A single tyrosine stood out among the many charged side chains of the binding site on the target, a DUF7344 domain-containing protein from Halopiger. The binder was a nanobody, and every structure and binding outcome described here came from computation, with none measured.

Target sequence: MGDANRLRRDELHRIAANERRRAIVATIRDRGAVTVDELVATVAEREPQPTTSGSIDRRTAIEVELLHVHIPMLRAAGVVDFDPTQRKVTPGKHLERVDELLSEEYALASP

Starting nanobody: DVQLVESGGGLVQPGGSLRLSCAASESFSNVLRRAWYRQGPGEQRELVAVISRGGNAKYADSVKGRFTISRDNAKNMVYLLMSNLRPEDTAVYYCNRSRSAPWGQGTQVTVSS

Folding the sequences together gives this model.
């Protein structure tokens, strides 16, 4: 990593490639600091529910994936910060740059 | 559940100016971006302007050079200064953080002689 203050293109592509990572970014953009439990609920609400799974099992699976895959990846890319004591996810230094590149609002507007 | 409340609309003659305000119902959002949207009669809601947490502003082509979005983070306020108003600016104006967040009541701007 030559410049720690810049979001790399490959990092942006990885963030954009997964619906759950995009949902985390959108949630933090809209709400600011959120708990892991709030993120789990938001992700669960956005996804179609399979008829064979209970909601508790599904929320647990979402939580595991967020904690072990998505939050660490977003944190490493500087997009979020994570407080494991309070279980809070907050905007990182690159959240706004990701929002600028991915959101409809910035695509429809110019300086 | 934080609500954004729009105000400052009214009736104005063409060429006139108005300043719209967007207040948060509770202290929440100095870290988040804000946008103004508008919906004219019989039209879909459209983006007008967006301002980042750091104050970088972008505008729809139809309002560039005439409208200025700004924010006062100490007061949790976002503003839209509208200058050189035209009849086609007549709309209900909404403040929001994104198209997917809950909408407020909006504030009516009417530009007519």
């Amino acid at each position: 990593m030559g410049d720690a203050n810049r979001l790399r293109r490959d990092e942006l592509h990885r963030i954009a490639a997964n619906e759950r990572r995009r949902a985390i970014v959108a949630t933090i953009r809209d709400r600011g600091a959120v708990t892991v439990d709030e993120l789990v609920a938001t992700v669960a609400e956005r996804e179609p529910q399979p008829t064979t799974s209970g909601s508790i099992d599904r929320r647990t699976a979402i939580e595991v994936e967020l904690l072990h895959v998505h939050i660490p990846m977003l944190r490493a890319a500087g997009v979020v910060d994570f407080d494991p004591t309070q279980r809070k996810v907050t905007p990182g230094k690159h959240l706004e740059r990701v929002d600028e590149l991915l959101s409809e609002e910035y695509a429809l507007a110019s300086p | 559940d934080v609500q954004l409340v729009e105000s400052g609309g009214g009736l104005v003659q063409p060429g006139g100016s108005l300043r719209l305000s967007c207040a948060a119902s509770e202290s929440f959002s100095n870290v988040l971006r804000r946008a103004w949207y508008r919906q004219g009669p019989g039209e879909q809601r459209e983006l007008v302007a967006v301002i980042s947490r750091g104050g970088n502003a972008k505008y729809a082509d139809s309002v560039k050079g005439r409208f200025t979005i700004s924010r006062d983070n100490a007061k949790n306020m976002v503003y839209l200064l509208m200058s050189n108003l035209r009849p086609e600016d007549t709309a209900v104006y909404y403040c929001n953080r994104s198209r997917s967040a809950p909408w407020g009541q909006g504030t009516q701007v009417t530009v007519s002689s």

Residues are numbered sequentially along each chain, without an antibody numbering scheme. In the starting model, that tyrosine, target Y106, lay against V50 and K58 of the binder's CDR2 loop. CDR1 supplied R33, which formed salt bridges with target D99 and E105, while CDR3 hydrogen-bonded to target D30. Each variant was built on the running best and compared with it.

The first variant combined V50I with S100D and gave a predicted gain. In CDR2, isoleucine kept valine's contact with target Y106 while offering one more carbon. In CDR3, S100 had only grazed target R29 and D30, whereas the negatively charged D100 formed a salt bridge with R29. Either the charge pair or fuller packing could have helped, and both substitutions were carried forward.

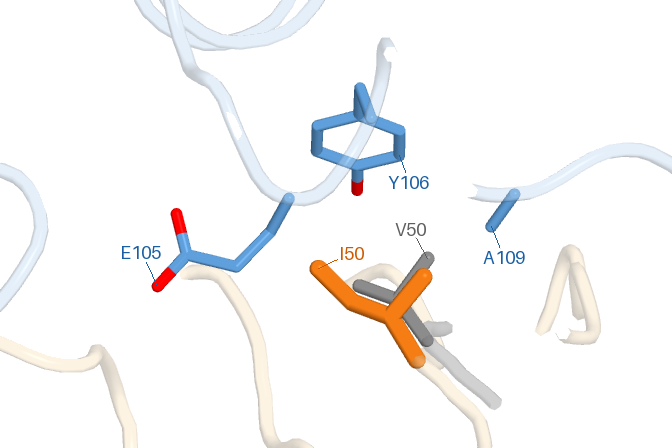
V50I is shown beside target E105, Y106 and A109, with the old side chain gray, the new one orange and target residues blue. Each close-up shows one of several predicted models, with close polar atoms joined by dashes; the text goes by what most predictions agree on, which may be fewer bonds.

N30G, R33Y and Y59A together were predicted to be severely damaging. The nanobody could not be placed reliably on the target, so only the old contacts offered clues. Binder N30 had been peripheral and Y59 had bonded through its backbone to target S110. The likeliest cost was at R33, since a neutral tyrosine could not replace its salt bridges to target D99 and E105.

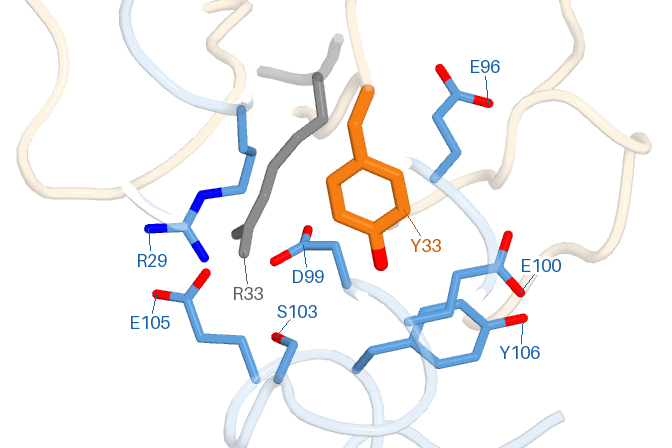
R33Y is shown among target R29, D99, E105 and Y106.

With I50T, R53F and S98N, predicted binding was much weaker, and no dependable complex emerged. Threonine put a polar group where I50 had met the ring of target Y106. Binder R53 had made a backbone hydrogen bond to target E96, and phenylalanine removed a positive charge near that acid. Asparagine may also have been too long to reproduce the hydrogen bonds from S98 to target R29 and D30.

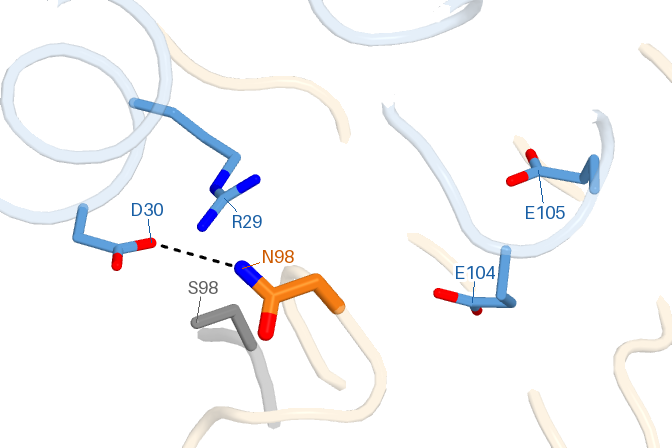
S98N is shown with target R29, D30, E104 and E105.

The CDR2 pair I50A and S52T brought a large predicted loss and left the binding mode unresolved. Alanine probably offered too little surface to cover target Y106. Binder S52 had only brushed target E96 and Y106, although threonine's added methyl group might have crowded that spot.

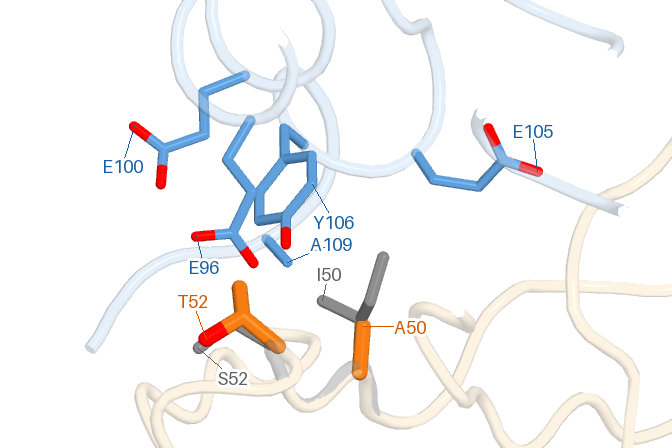
S52T and I50A are laid onto the earlier design's pose, near target E96, E105 and Y106.

G54A, A57L and K58Q, all in CDR2, were predicted to weaken binding greatly, with no trustworthy placement. G54 and A57 had scarcely reached the target, but K58 had lain along target Y106, A109, S110 and P111. Lysine's long hydrocarbon stem is a useful packing surface, and the shorter glutamine may have failed to match it.

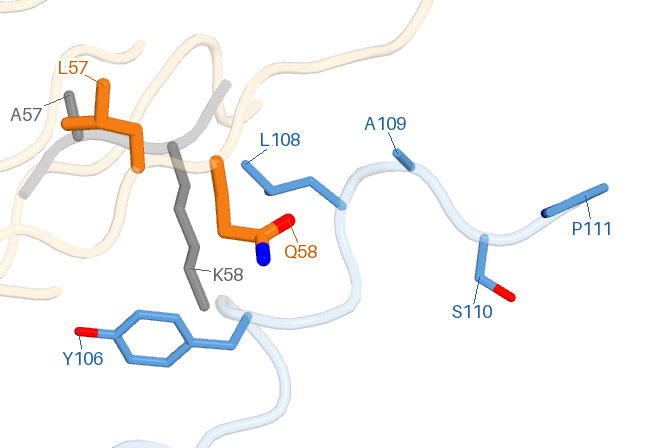
K58Q and A57L are shown beside target Y106, A109, S110 and P111.

A variant carrying I50V, G54Y and D100S also had far weaker predicted binding, and its position on the target was uncertain. It amounted to the starting nanobody with a tyrosine at position 54, on the fringe of target E96. It gave up the larger side chain against target Y106 and the salt bridge to target R29, and in this setting the tyrosine appeared to add a difficulty of its own.

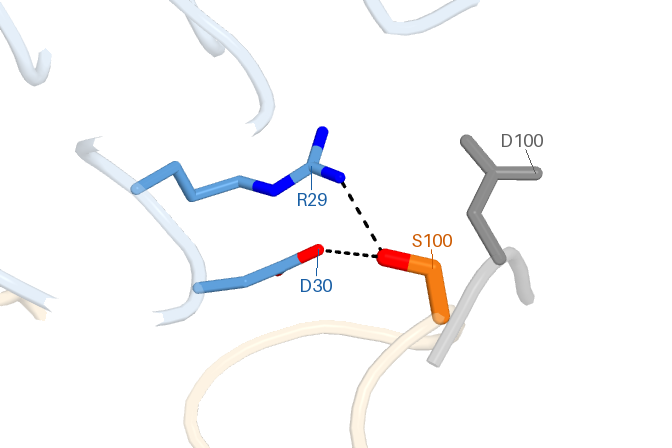
D100S is shown with target R29 and D30.

L32F, I50M and R97N were predicted to be tolerated, leaving binding about level. In CDR1, L32 had rested on target L95 and E96, and the larger phenylalanine reached R29 and D99 as well. Methionine, flexible and nonpolar, maintained the contact with target Y106. In CDR3, N97 exchanged arginine's packing on target D30 for a hydrogen bond to the backbone of target R29. Other contacts came and went, including the loss of binder K58's contact with Y106, so the effects may have cancelled. The running best was retained.

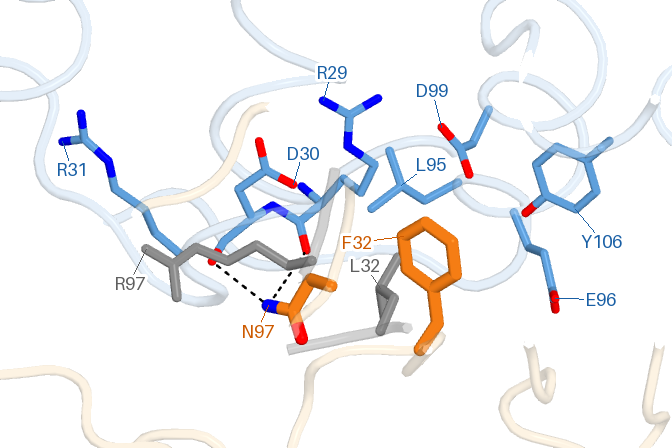
L32F and R97N are shown among target R29, D30, L95, E96 and D99.

Pairing I50V with Y59W produced a predicted loss. Valine still touched target Y106. Tryptophan leaned on target P111 but lacked the backbone hydrogen bond that Y59 had made with target S110, and the binder's framework residue K64 lost its hold on S110 too. The bulkier ring may have shifted the target's tail, though the smaller residue at 50 could share the blame.

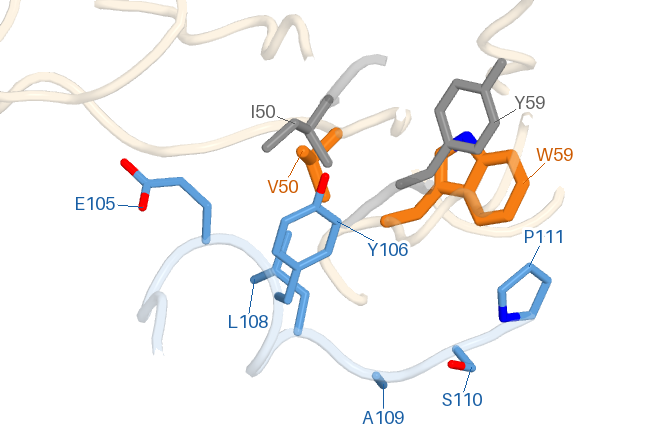
Y59W and I50V are shown near target Y106, S110 and P111.

N30I, R33K and A101V were predicted to be very damaging, and no reliable arrangement of the two proteins was found. Binder N30 and A101 had made only glancing contacts, which directed suspicion toward R33. Lysine kept the charge but lacked arginine's reach and broad guanidinium group, which may have been needed to span target D99 and E105.

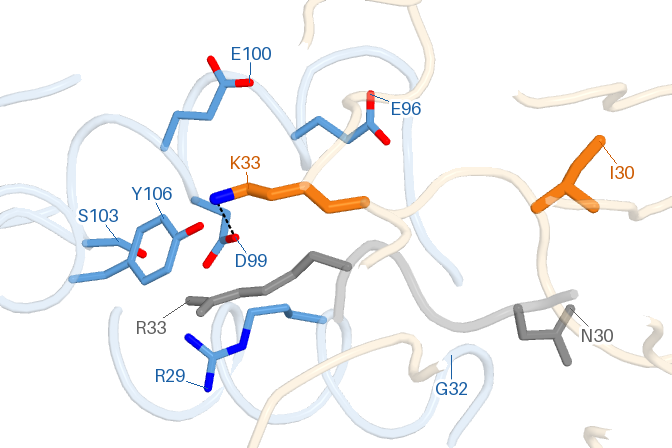
R33K and N30I are shown with target R29, G32, D99 and S103.

Predicted binding fell steeply with N30W, R33A and R97N, again without a credible complex. Alanine could make neither of R33's salt bridges, and tryptophan added considerable bulk near the target's R31 to A33 stretch. Because R97N had already appeared in a tolerated variant, the two CDR1 substitutions were the stronger suspects.

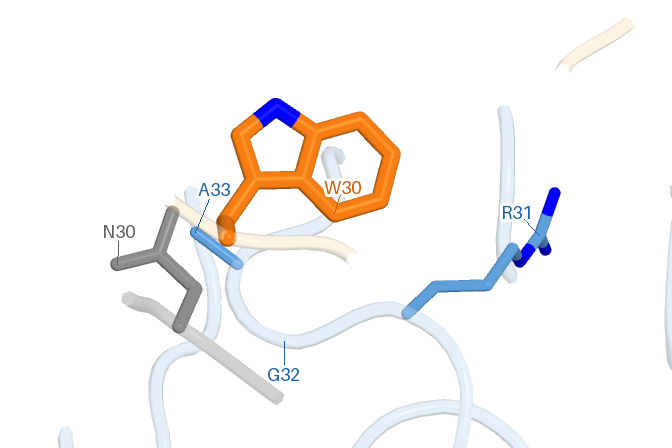
N30W is laid onto the earlier design's pose, beside target R31, G32 and A33.

The combination of L32I, I50V and S52V gave a large predicted loss and no settled binding mode. Valine at 50 had been compatible with a modelled complex before, so it seemed an incomplete explanation. The other two substitutions introduced branching next to the backbone, which might have spoiled the fit of position 32 on target L95 and E96 or crowded position 52 near target Y106.

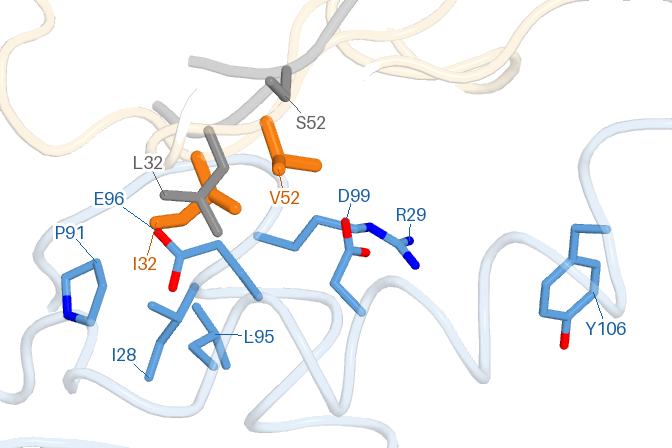
L32I and S52V are shown among target L95, E96, D99 and Y106.

I50N with Y59W was predicted to weaken binding severely, and the nanobody could no longer be positioned with confidence. This variant differed from the earlier I50V and Y59W pair only at position 50, so the further decline pointed to asparagine. A polar amide is costly to remove from water, and it was probably a poor partner for the ring of target Y106.

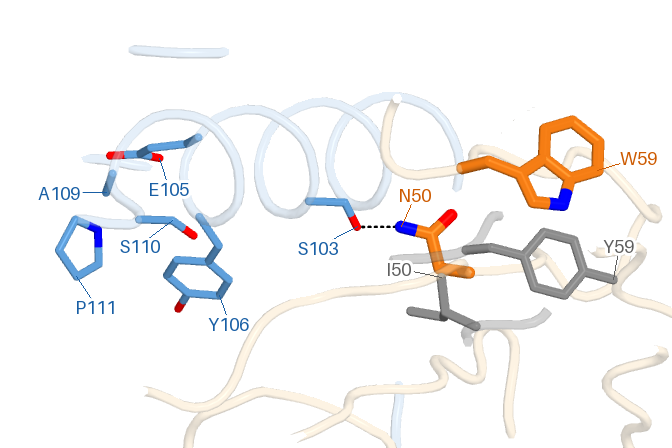
I50N and Y59W are shown with target E105, Y106, S110 and P111.

For I50K and R53S, predicted binding was far weaker and the geometry remained unclear. Lysine brought a charge to the nonpolar contact with target Y106, and the nearby target E105 evidently did not rescue the variant. Serine could in principle have kept R53's backbone bond to target E96, but it surrendered any charge attraction there.

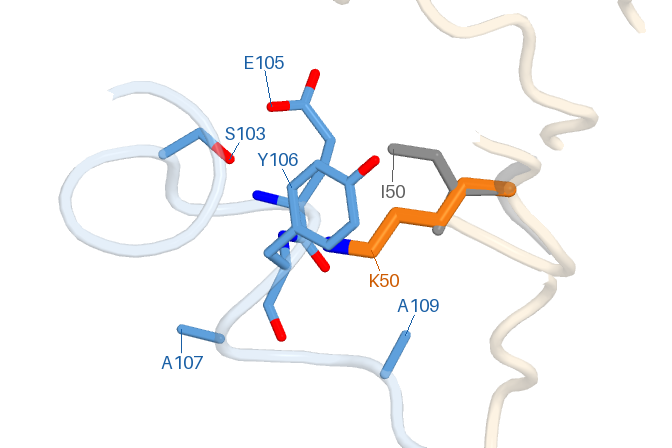
I50K is laid onto the earlier design's pose, near target E105, Y106 and A109.

V31A and Y59T led to a large predicted loss. In CDR1, A31 settled against target D30, which valine had hardly touched, and T59 preserved the backbone bond to target S110. Several hydrogen bonds appeared elsewhere, while binder K64 lost its packing on target S110 and P111, and binder S98 lost its bond to target R29. These mixed changes did not explain the size of the loss.

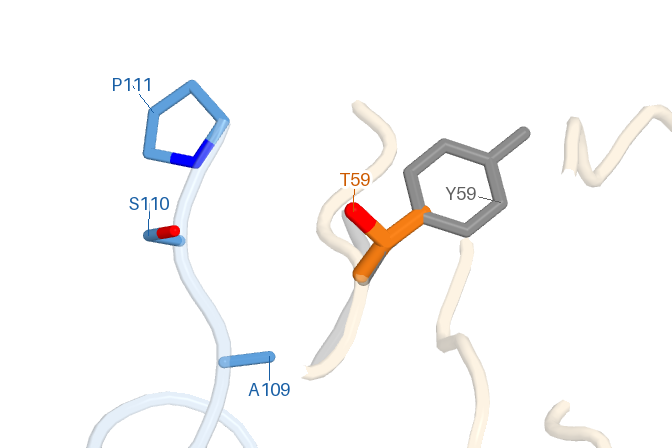
Y59T is shown beside target A109, S110 and P111.

L32Y, S52G and G54Y were predicted to strengthen binding. Y32 kept leucine's contacts with target L95 and E96, extended to target R29 and D99, and hydrogen-bonded to D99. Phenylalanine had covered the same residues without that bond, making tyrosine's hydroxyl a plausible contributor. Positions 52 and 54 stayed at the margin of the interface, but new hydrogen bonds joined binder R33 to target S103 and binder N56 to target E100. G54Y had earlier been part of a large loss, so its effect may have depended on its neighbors, perhaps on the room left by G52. No substitution could be credited alone, and all three entered the running best.

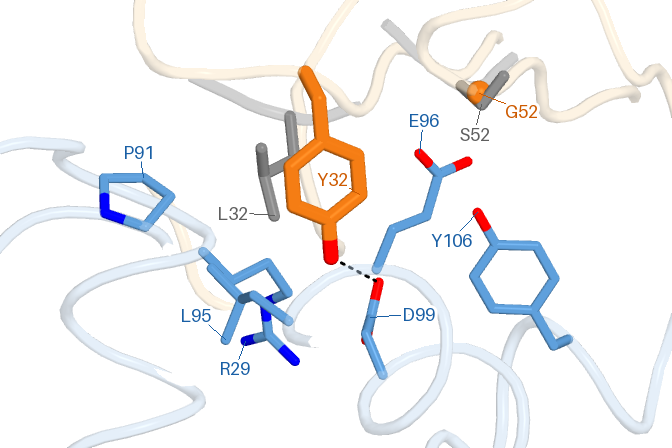
L32Y and S52G are shown among target R29, L95, E96, D99 and Y106.

Introducing G52F and Y59F was predicted to be highly damaging and yielded no convincing complex. Phenylalanine at 52 may have been too large for the space beside target E96 and Y106. Y59F removed only a hydroxyl from a residue that bonded to target S110 through its backbone, so it seemed the milder change, though it was not tested alone.

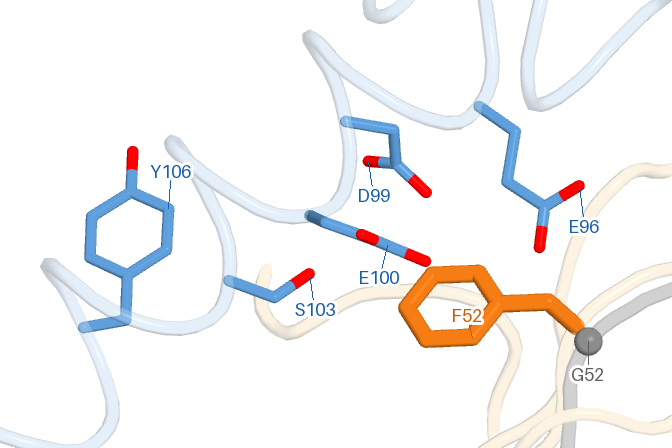
G52F is shown with target E96, D99, E100 and Y106.

S98T and R99K, neighbors in CDR3, made predicted binding much weaker. K99 retained arginine's packing and backbone hydrogen bond with target E105. T98, however, merely rested against target R29, losing serine's hydrogen bonds to R29 and D30, and binder V31 also lost contact with D30. The extra methyl group may have turned the hydroxyl away from its partners.

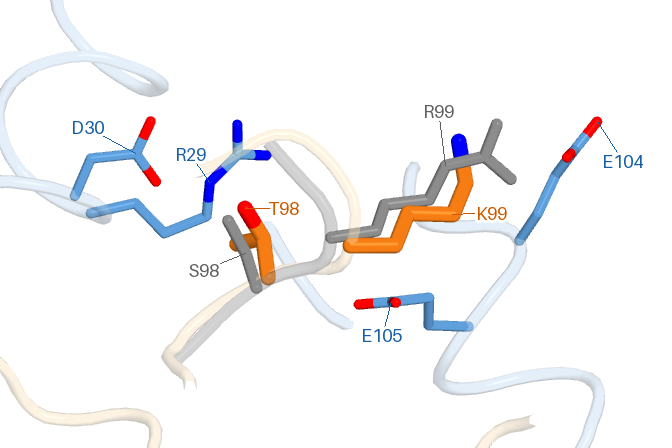
S98T and R99K are shown beside target R29, D30, E104 and E105.

The best design overall carried L32Y, V50I, S52G, G54Y and S100D. Its predicted binding was stronger than that of the starting nanobody, and its interface was modelled with moderate confidence.

Final nanobody: DVQLVESGGGLVQPGGSLRLSCAASESFSNVYRRAWYRQGPGEQRELVAIIGRYGNAKYADSVKGRFTISRDNAKNMVYLLMSNLRPEDTAVYYCNRSRDAPWGQGTQVTVSS

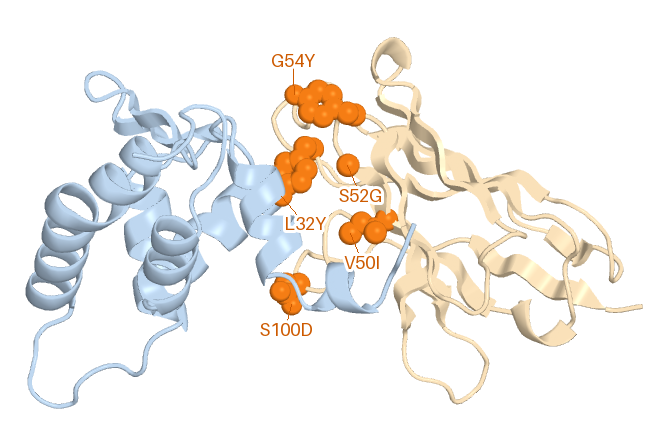
The whole final complex is shown with the target pale blue, the binder pale orange and the side chains that differ from the start as orange spheres.

Because the substitutions came in groups, the preferences at individual positions remained inferences. In CDR1, the predictions favored arginine at 33 to bridge target D99 and E105, beside a tyrosine at 32 that could both pack near target L95 and bond to D99. In CDR2, they favored a medium-sized nonpolar residue such as isoleucine at 50 against target Y106, and very little bulk at 52. Binder K58, Y59 and framework K64 held the target's tail, while framework Y37 and L47 met target E105. In CDR3, the favored arrangement was a small hydrogen-bonding serine at 98 facing target R29 and D30, with an aspartate at 100 to pair with R29. The predictions argued against polar, charged or tiny residues at binder position 50, branched or bulky ones at 52, and replacing R33, K58, Y59 or S98, where even chemically similar substitutes appeared in variants with large predicted losses.